# Substitutions in a nanobody modelled against an HPr domain-containing protein

The target was an HPr domain-containing protein from Bacillota, with the sequence: MSEEKALVTIRNDVIHFRPIARLKDLGRKLDVDIYLSYQGETFSISSIIAITAWELQRGCQIEVLVRGTGDVSSELRTIVAFVEGGWGE

The starting binder was a 119-residue nanobody (VHH): EVQLLESGGGEVQPGGSLRLSCAASGFTFSSYAMSWYRQAPGKQREWVSVIISDGQTEYAESVKGRFTISRDNAKNTLYLQMSSLRAEDTAVYYCAKKNGGGDRGLAYWGQGTLVTVKP

Predicted structure:
């Protein structure tokens, strides 16, 4: 199992449950596991409601961890671009 | 001033049930996500469950299927219904209100209520 991580900054006014669900779907399509960390808490992307309760806002920094088989660098770059691009909003 | 007061803790046999309550005041209760955390002796505080303002919920894997979080916005009260209790559930349980944007340093906590599940 390989894992890669990156710090990203939230650009959206606020992140509610739909953007999080889209990221979960992206992870499924890329066949990787995604974990998010914020201020000492870490959740799998599957924990949509727990992540929603963070009420991430513009300027919040989170850590994105991508785990999978083989090299996941391209998957991490895709996920970072999605997050920094506004989570499909 | 934000105040959170947990109650309902006590001693229970394995397999038993308890209902915890958290009386909230000093803020617009219905507008905020509310959470339960717990801290066992000698361990770090861990997240248990969350309910957000629209009533959606989520649970730590260790309690899923056994615990139910709920809220009564008319009474400004958060609840945790615990069933099928196990020894590893022994902990002080804390009610928490998070300030938006995930500022955990400014999250408000109650004093906690002790749940003891006898061996």
């Amino acid at each position: 199992m390989s894992e890669e991580k990156a710090l990203v900054t939230i650009r959206n006014d606020v992140i509610h449950f739909r953007p999080i669900a889209r990221l979960k779907d992206l992870g499924r399509k890329l066949d990787v596991d995604i974990y998010l960390s914020y201020q000492g808490e870490t959740f799998s992307i599957s924990s949509i409601i727990a992540i929603t309760a963070w009420e991430l806002q513009r300027g919040c920094q989170i850590e994105v961890l991508v785990r999978g088989t083989g090299d996941v660098s391209s998957e991490l770059r895709t996920i970072v671009a999605f997050v920094e691009g506004g989570w499909g909003e | 001033e934000v105040q959170l007061l947990e109650s309902g803790g006590g001693e229970v046999q394995p397999g038993g049930s308890l209902r915890l309550s958290c009386a909230a005041s000093g803020f617009t209760f219905s507008s905020y996500a509310m959470s339960w955390y717990r801290q066992a002796p000698g361990k770090q505080r861990e997240w248990v469950s969350v309910i957000i303002s629209d009533g959606q919920t989520e649970y730590a894997e260790s309690v899923k299927g056994r615990f139910t979080i709920s809220r009564d916005n008319a009474k400004n009260t958060l609840y945790l219904q615990m069933s099928s209790l196990r020894a590893e559930d022994t902990a002080v349980y804390y009610c928490a209100k998070k300030n938006g944007g995930g500022d955990r340093g400014l999250a408000y906590w109650g004093q906690g209520t002790l749940v003891t599940v006898k061996p």

The target's site combined a largely nonpolar helical patch, including I49, A50 and A53, with strand residues such as Y38, E41 and F43 and loop residues such as Q39, S47 and E55. Numbering runs sequentially along each chain and follows no antibody scheme.

Each effect was judged by comparing predicted complexes, so structures and outcomes alike were computed, not measured. Every step altered the best design so far, called the reference, and was compared with it. Substitutions always refer to the binder.

Step 1. With E58D in CDR2 and R104P in CDR3, predicted engagement with the target intensified greatly. E58 had hydrogen-bonded to target S47 and the backbone of I49 and A50. D58 gave up the S47 bond but bonded to the backbone of I48, I49 and A50, suggesting that the shorter acid suited the start of this helix. P104 lost the arginine's contacts with target Q39, while binder L106 came to rest against target E41. Neither substitution was tested alone, and both entered the reference.

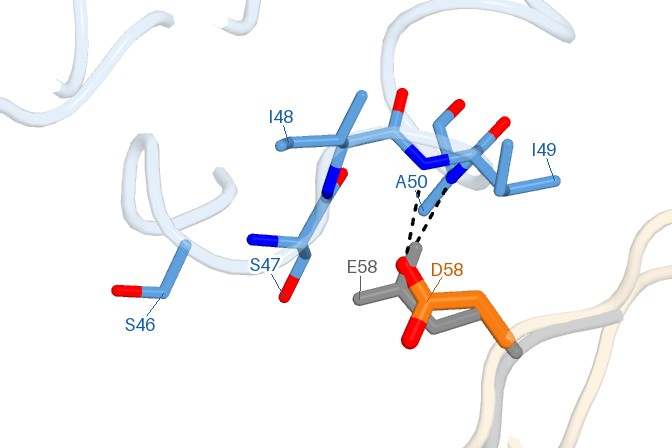
E58D is shown with target S46 through A50, with the old side chain gray, the new one orange and target residues blue. These views use one predicted model apiece and draw its polar contacts as dashes; only those that persist from model to model count as bonds in the text.

Step 2. The computed verdict on G101I, in CDR3, was far worse. The glycine backbone had bonded to the backbone of target W54 and E55, whereas isoleucine bonded only to E55. Binder D58 also lost its bond to target I48, and binder L106 its contact with target E41. A branched side chain probably hindered the loop's close approach, and G101 was kept.

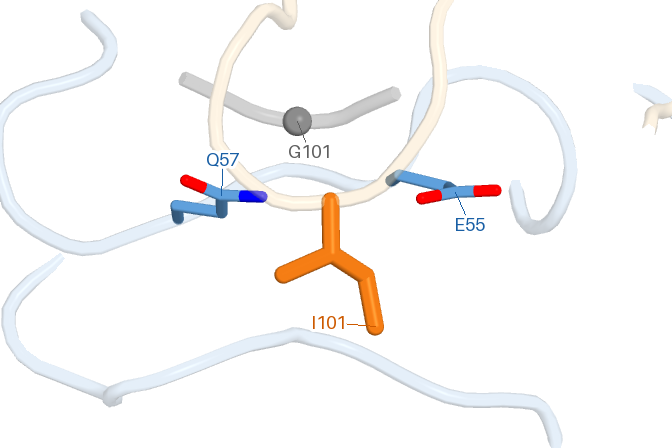
G101I is shown near target E55 and Q57, with the old binder superimposed on the new pose.

Step 3. Once I52T and Q56L were introduced into CDR2, the predicted interaction weakened sharply. I52 had lain against target I49 and A53, and Q56 against I49. The variant could not be placed reliably on the target, so its contacts offered no explanation, and this step alone could not separate the substitutions. The reference was unchanged.

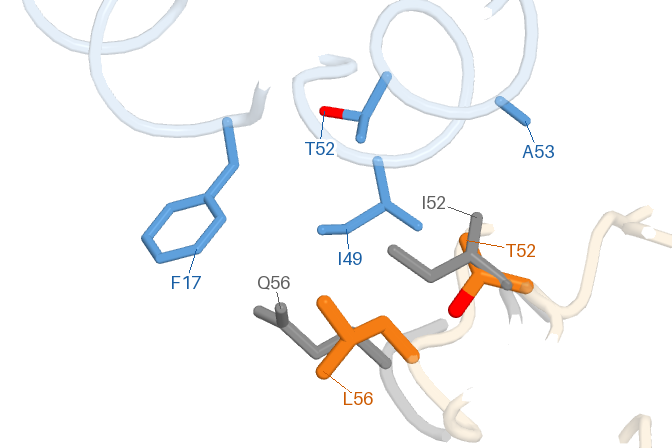
I52T and Q56L are shown with target F17, I49, T52 and A53.

Step 4. The main finding for Q56L together with D103F, in CDR3, was a stronger predicted interaction. L56 kept the contact with target I49 and added one with F17, plausibly because leucine suited these nonpolar neighbours. Binder residue 103 bonded to target Q39 through its backbone both before and after, although removing its negative charge may also have mattered. The gain could not be assigned to either substitution, and both were carried forward.

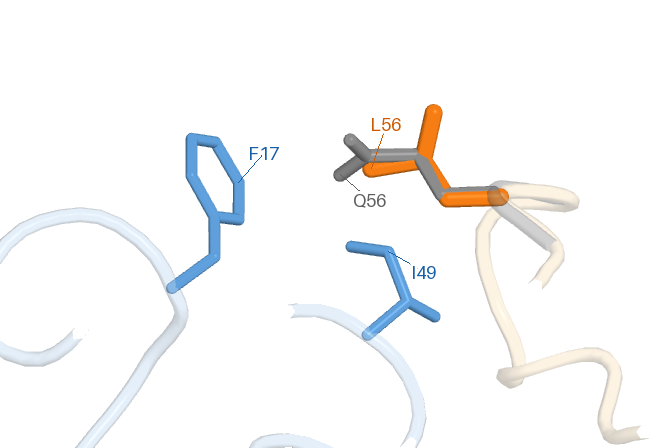
Q56L is shown beside target F17 and I49.

Step 5. In the D58H variant, the modelled interaction was greatly weakened. D58 had fitted against target S47, I49 and A50 while bonding to the backbone of I48 through A50. No dependable arrangement emerged with histidine, whose larger, mostly neutral ring presumably could not replace a carboxylate facing backbone amides. D58 was retained.

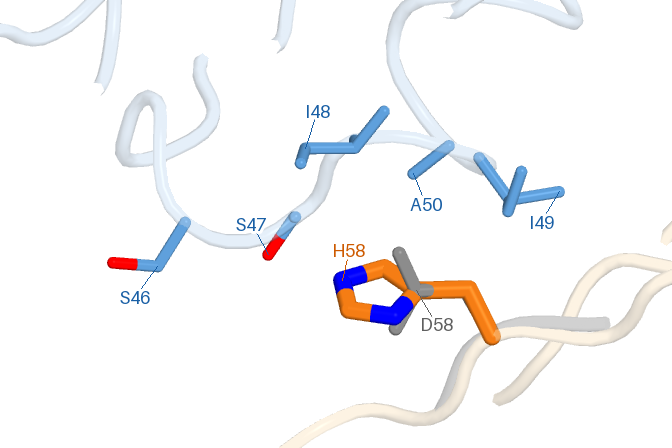
D58H is shown with target S46 through A50, with the variant superimposed on the earlier design's pose.

Step 6. The G101Y variant's predicted engagement faded markedly. Glycine had made backbone hydrogen bonds to target W54, E55 and Q57, and tyrosine instead leaned against Q57 and C60. Binder Y37 and L106 stopped packing against target E41, and L106 lost its bond to target Q39. The ring's new contacts apparently did not repay these losses, so the reference stood.

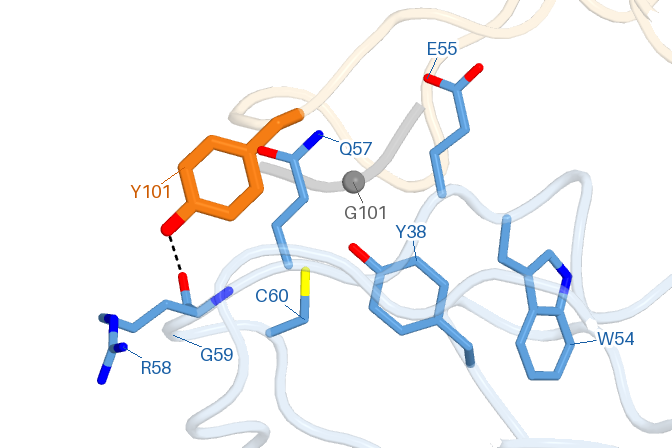
G101Y is shown among target residues including Y38, W54, E55, Q57 and C60.

Step 7. In brief, the prediction for G102D in CDR3 was much worse. Glycine had only grazed target Y38, Q57 and C60, and aspartate made similarly marginal contact with Y38 and Q39. Nearby, binder G101 lost its bond to target Q57, and binder L106 lost its hold on target Q39 and E41. This suggested a disturbance spreading along the loop, and the substitution was dropped.

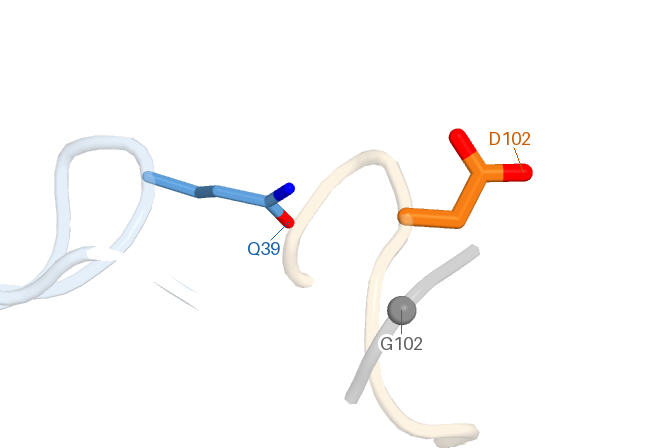
G102D is shown near target Q39, with the old binder superimposed on the new pose.

Step 8. Once G100R was introduced into CDR3, the computed interaction strengthened. Glycine had lightly brushed target Y38, W54 and E55, whereas arginine formed a salt bridge with E55. Binder G102 gained a backbone bond to target Y38, while binder G101 lost its bond to target Q57. Pairing a long, positive side chain with the acidic loop residue probably accounted for the gain. R100 joined the reference.

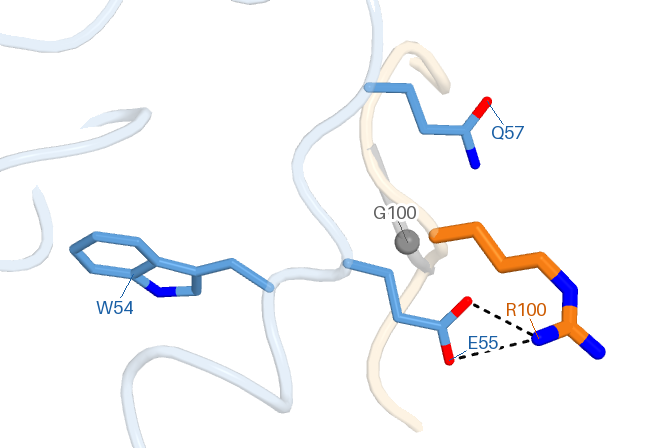
G100R is shown with target W54, E55 and Q57.

Step 9. The key point about A33Y, in CDR1, was that it greatly weakened the predicted interaction. Tyrosine preserved alanine's contact with target A53 and also reached E55. However, binder D58 lost its bond to target I48, and binder F103 and G105 lost theirs to target Q39. The added bulk may have shifted both CDR2 and CDR3 on the site. A33 was kept.

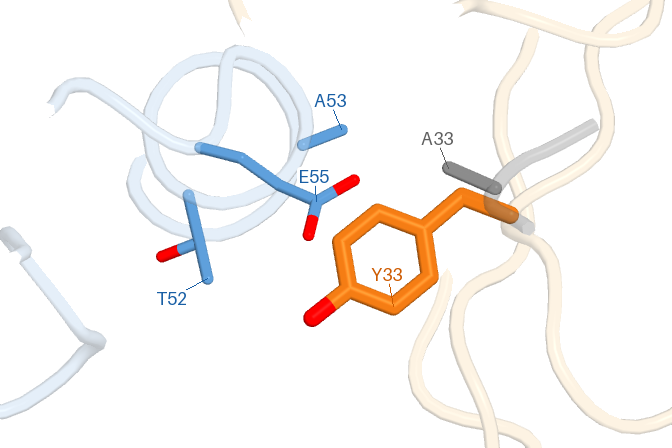
A33Y is shown beside target T52, A53 and E55.

Step 10. In the variant carrying I52E and G101D, the modelled interaction was severely weakened. I52 had covered target I49 and A53, and G101 had bonded to the backbone of target W54 and E55. The new complex was too uncertain to interpret. Either a charge on the nonpolar patch or an acid near target E55 could have been responsible, and neither substitution was adopted.

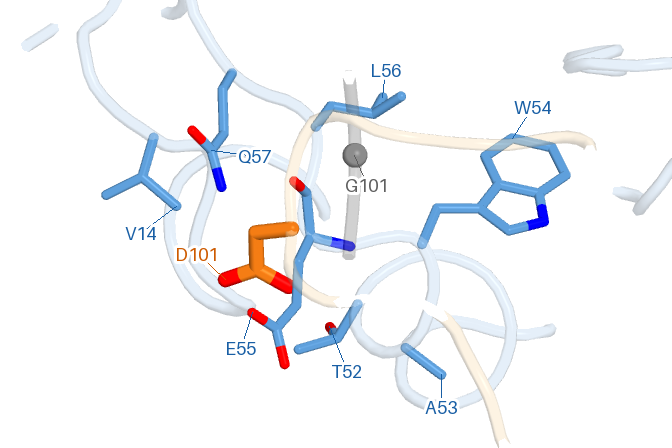
G101D is shown with target V14 and T52 through Q57, with the variant superimposed on the earlier design's pose.

Step 11. With G102D, this time alongside R100, predicted engagement fell steeply. Glycine's backbone bond to target Y38 gave way to a glancing contact. Although binder G101 picked up a bond to Y38, binder F103, G105 and L106 all lost their backbone bonds to target Q39. As in step 7, aspartate seemed to disrupt a loop shape that glycine allowed, and G102 stayed.

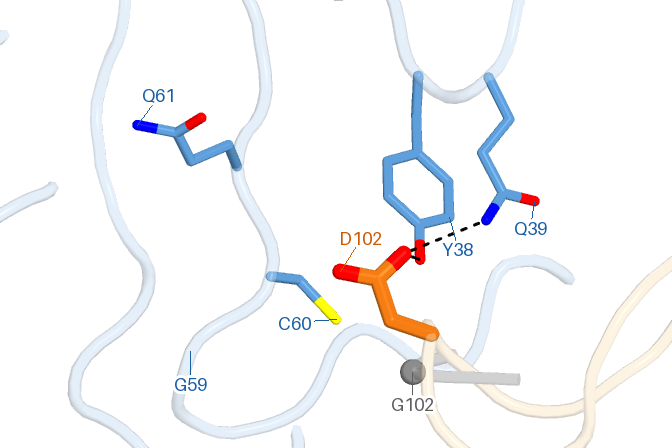
G102D is shown with target Y38, Q39, G59, C60 and Q61.

Step 12. Put simply, L106E in CDR3 was predicted to be far worse. Leucine had rested against target E41 and bonded through its backbone to Q39, while glutamate made no consistent contact. Binder Y37 also stopped packing against target E41, although binder R100 gained packing against target E55. Loss of the leucine's fit, perhaps compounded by repulsion from E41, was a likely cause. L106 was retained.

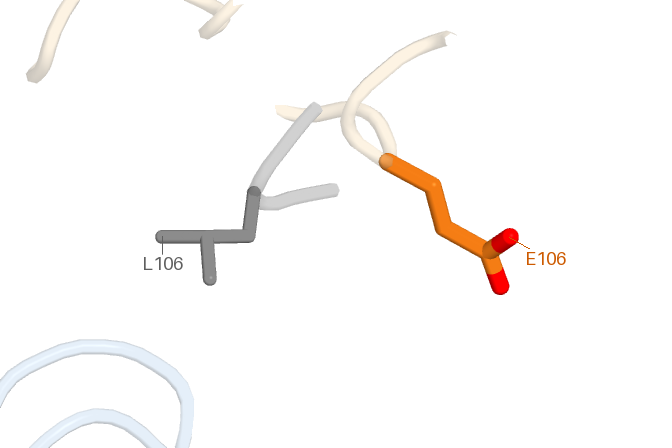
L106E is shown with the old binder superimposed on the new pose and no target residue near enough to draw.

Step 13. Once D58Y and R100N were introduced, the expected interaction weakened greatly. The pair removed both the carboxylate that bonded to the target's I48 through A50 backbone and the charge that paired with target E55. No trustworthy placement was obtained, and the two effects were not separated, although step 5 suggested that losing D58 could have sufficed. The reference was unchanged.

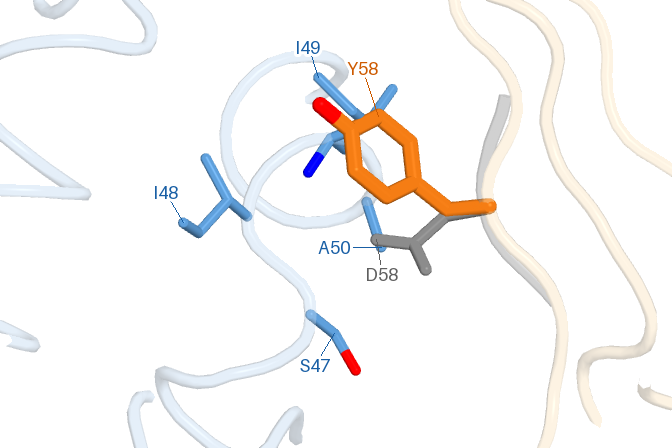
D58Y is shown with target S47 through A50, with the variant superimposed on the earlier design's pose.

Step 14. The central result for I52W was a much weaker predicted interaction. Isoleucine had sat against target I49 and A53, but with tryptophan the binder's position was unresolved. Since both side chains are hydrophobic, size or shape was the more plausible problem. I52 was kept.

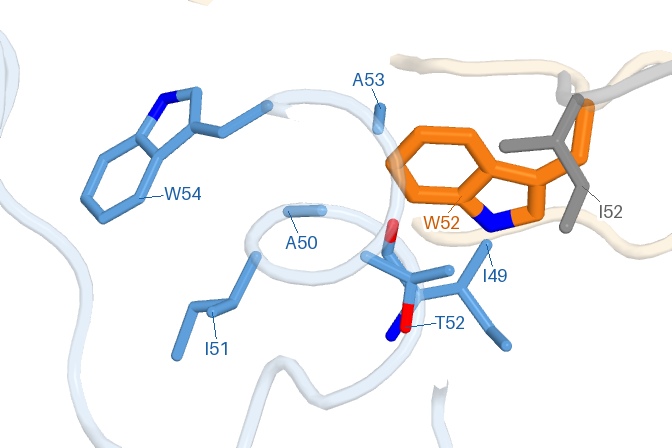
I52W is shown with target I49 through W54, with the variant superimposed on the earlier design's pose.

Step 15. In the CDR3 variant carrying G105H and L106H, the computed interaction was sharply weakened. Both original residues had made backbone bonds to target Q39, and L106 had also contacted target E41. H105 only skimmed Q39, and H106 found no lasting partner. New packing of binder R100 against target E55 evidently did not compensate. The share of each histidine was unknown, and neither was carried forward.

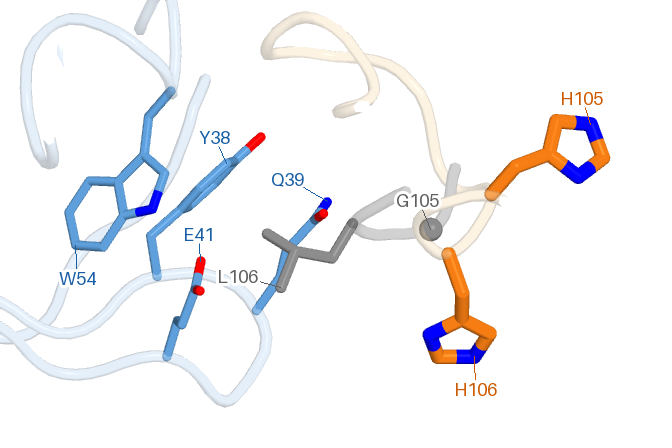
G105H and L106H are shown with target Y38, Q39, E41 and W54.

Step 16. With I52T alone, predicted engagement declined. Threonine scarcely reached target I49 and A53, against which isoleucine had packed. Binder Y37, V50 and D58 also lost packing against target E41, I49 and S47, respectively. The smaller, more polar side chain probably covered the patch less well, although the penalty was milder than for tryptophan. The reference kept I52.

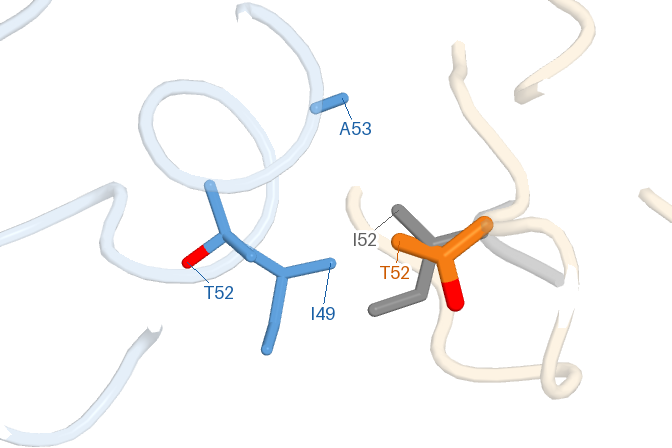
I52T is shown beside target I49, T52 and A53.

The best design overall came from step 8 and was predicted to be far better than the start. It carried Q56L, E58D, G100R, D103F and R104P.

Its sequence was: EVQLLESGGGEVQPGGSLRLSCAASGFTFSSYAMSWYRQAPGKQREWVSVIISDGLTDYAESVKGRFTISRDNAKNTLYLQMSSLRAEDTAVYYCAKKNRGGFPGLAYWGQGTLVTVKP

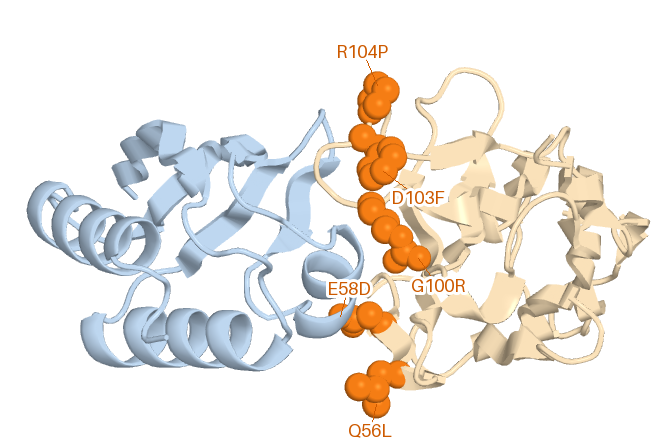
The whole final complex is shown with the target pale blue, the binder pale orange and the side chains that differ from the start as orange spheres.

At the target's helix, the predictions favored a short acid at binder position 58, facing the backbone of I48 through A50, and a medium-sized hydrophobic residue at 52, covering I49 and A53. A small side chain was preferred at binder position 33. Leucine at 56 added a nonpolar partner for target I49, although it, like D58, F103 and P104, was introduced only as part of a pair. Binder W47 and V50 completed the nonpolar face, and binder Y37 and K98 held target E41 by a hydrogen bond and a salt bridge, but these positions were never varied.

In CDR3, the predictions favored arginine at 100 opposite target E55, glycines at 101 and 102 for close backbone contact with target W54, E55 and Y38, and leucine at 106 against target E41. They also favored keeping the backbone of binder residues 103, 105 and 106 bonded to target Q39. They argued against rings at 33 or 58, bulky or polar replacements at 52, large side chains at 101, and acids at 102 or 106, and against any added packing that came at the cost of backbone hydrogen bonds.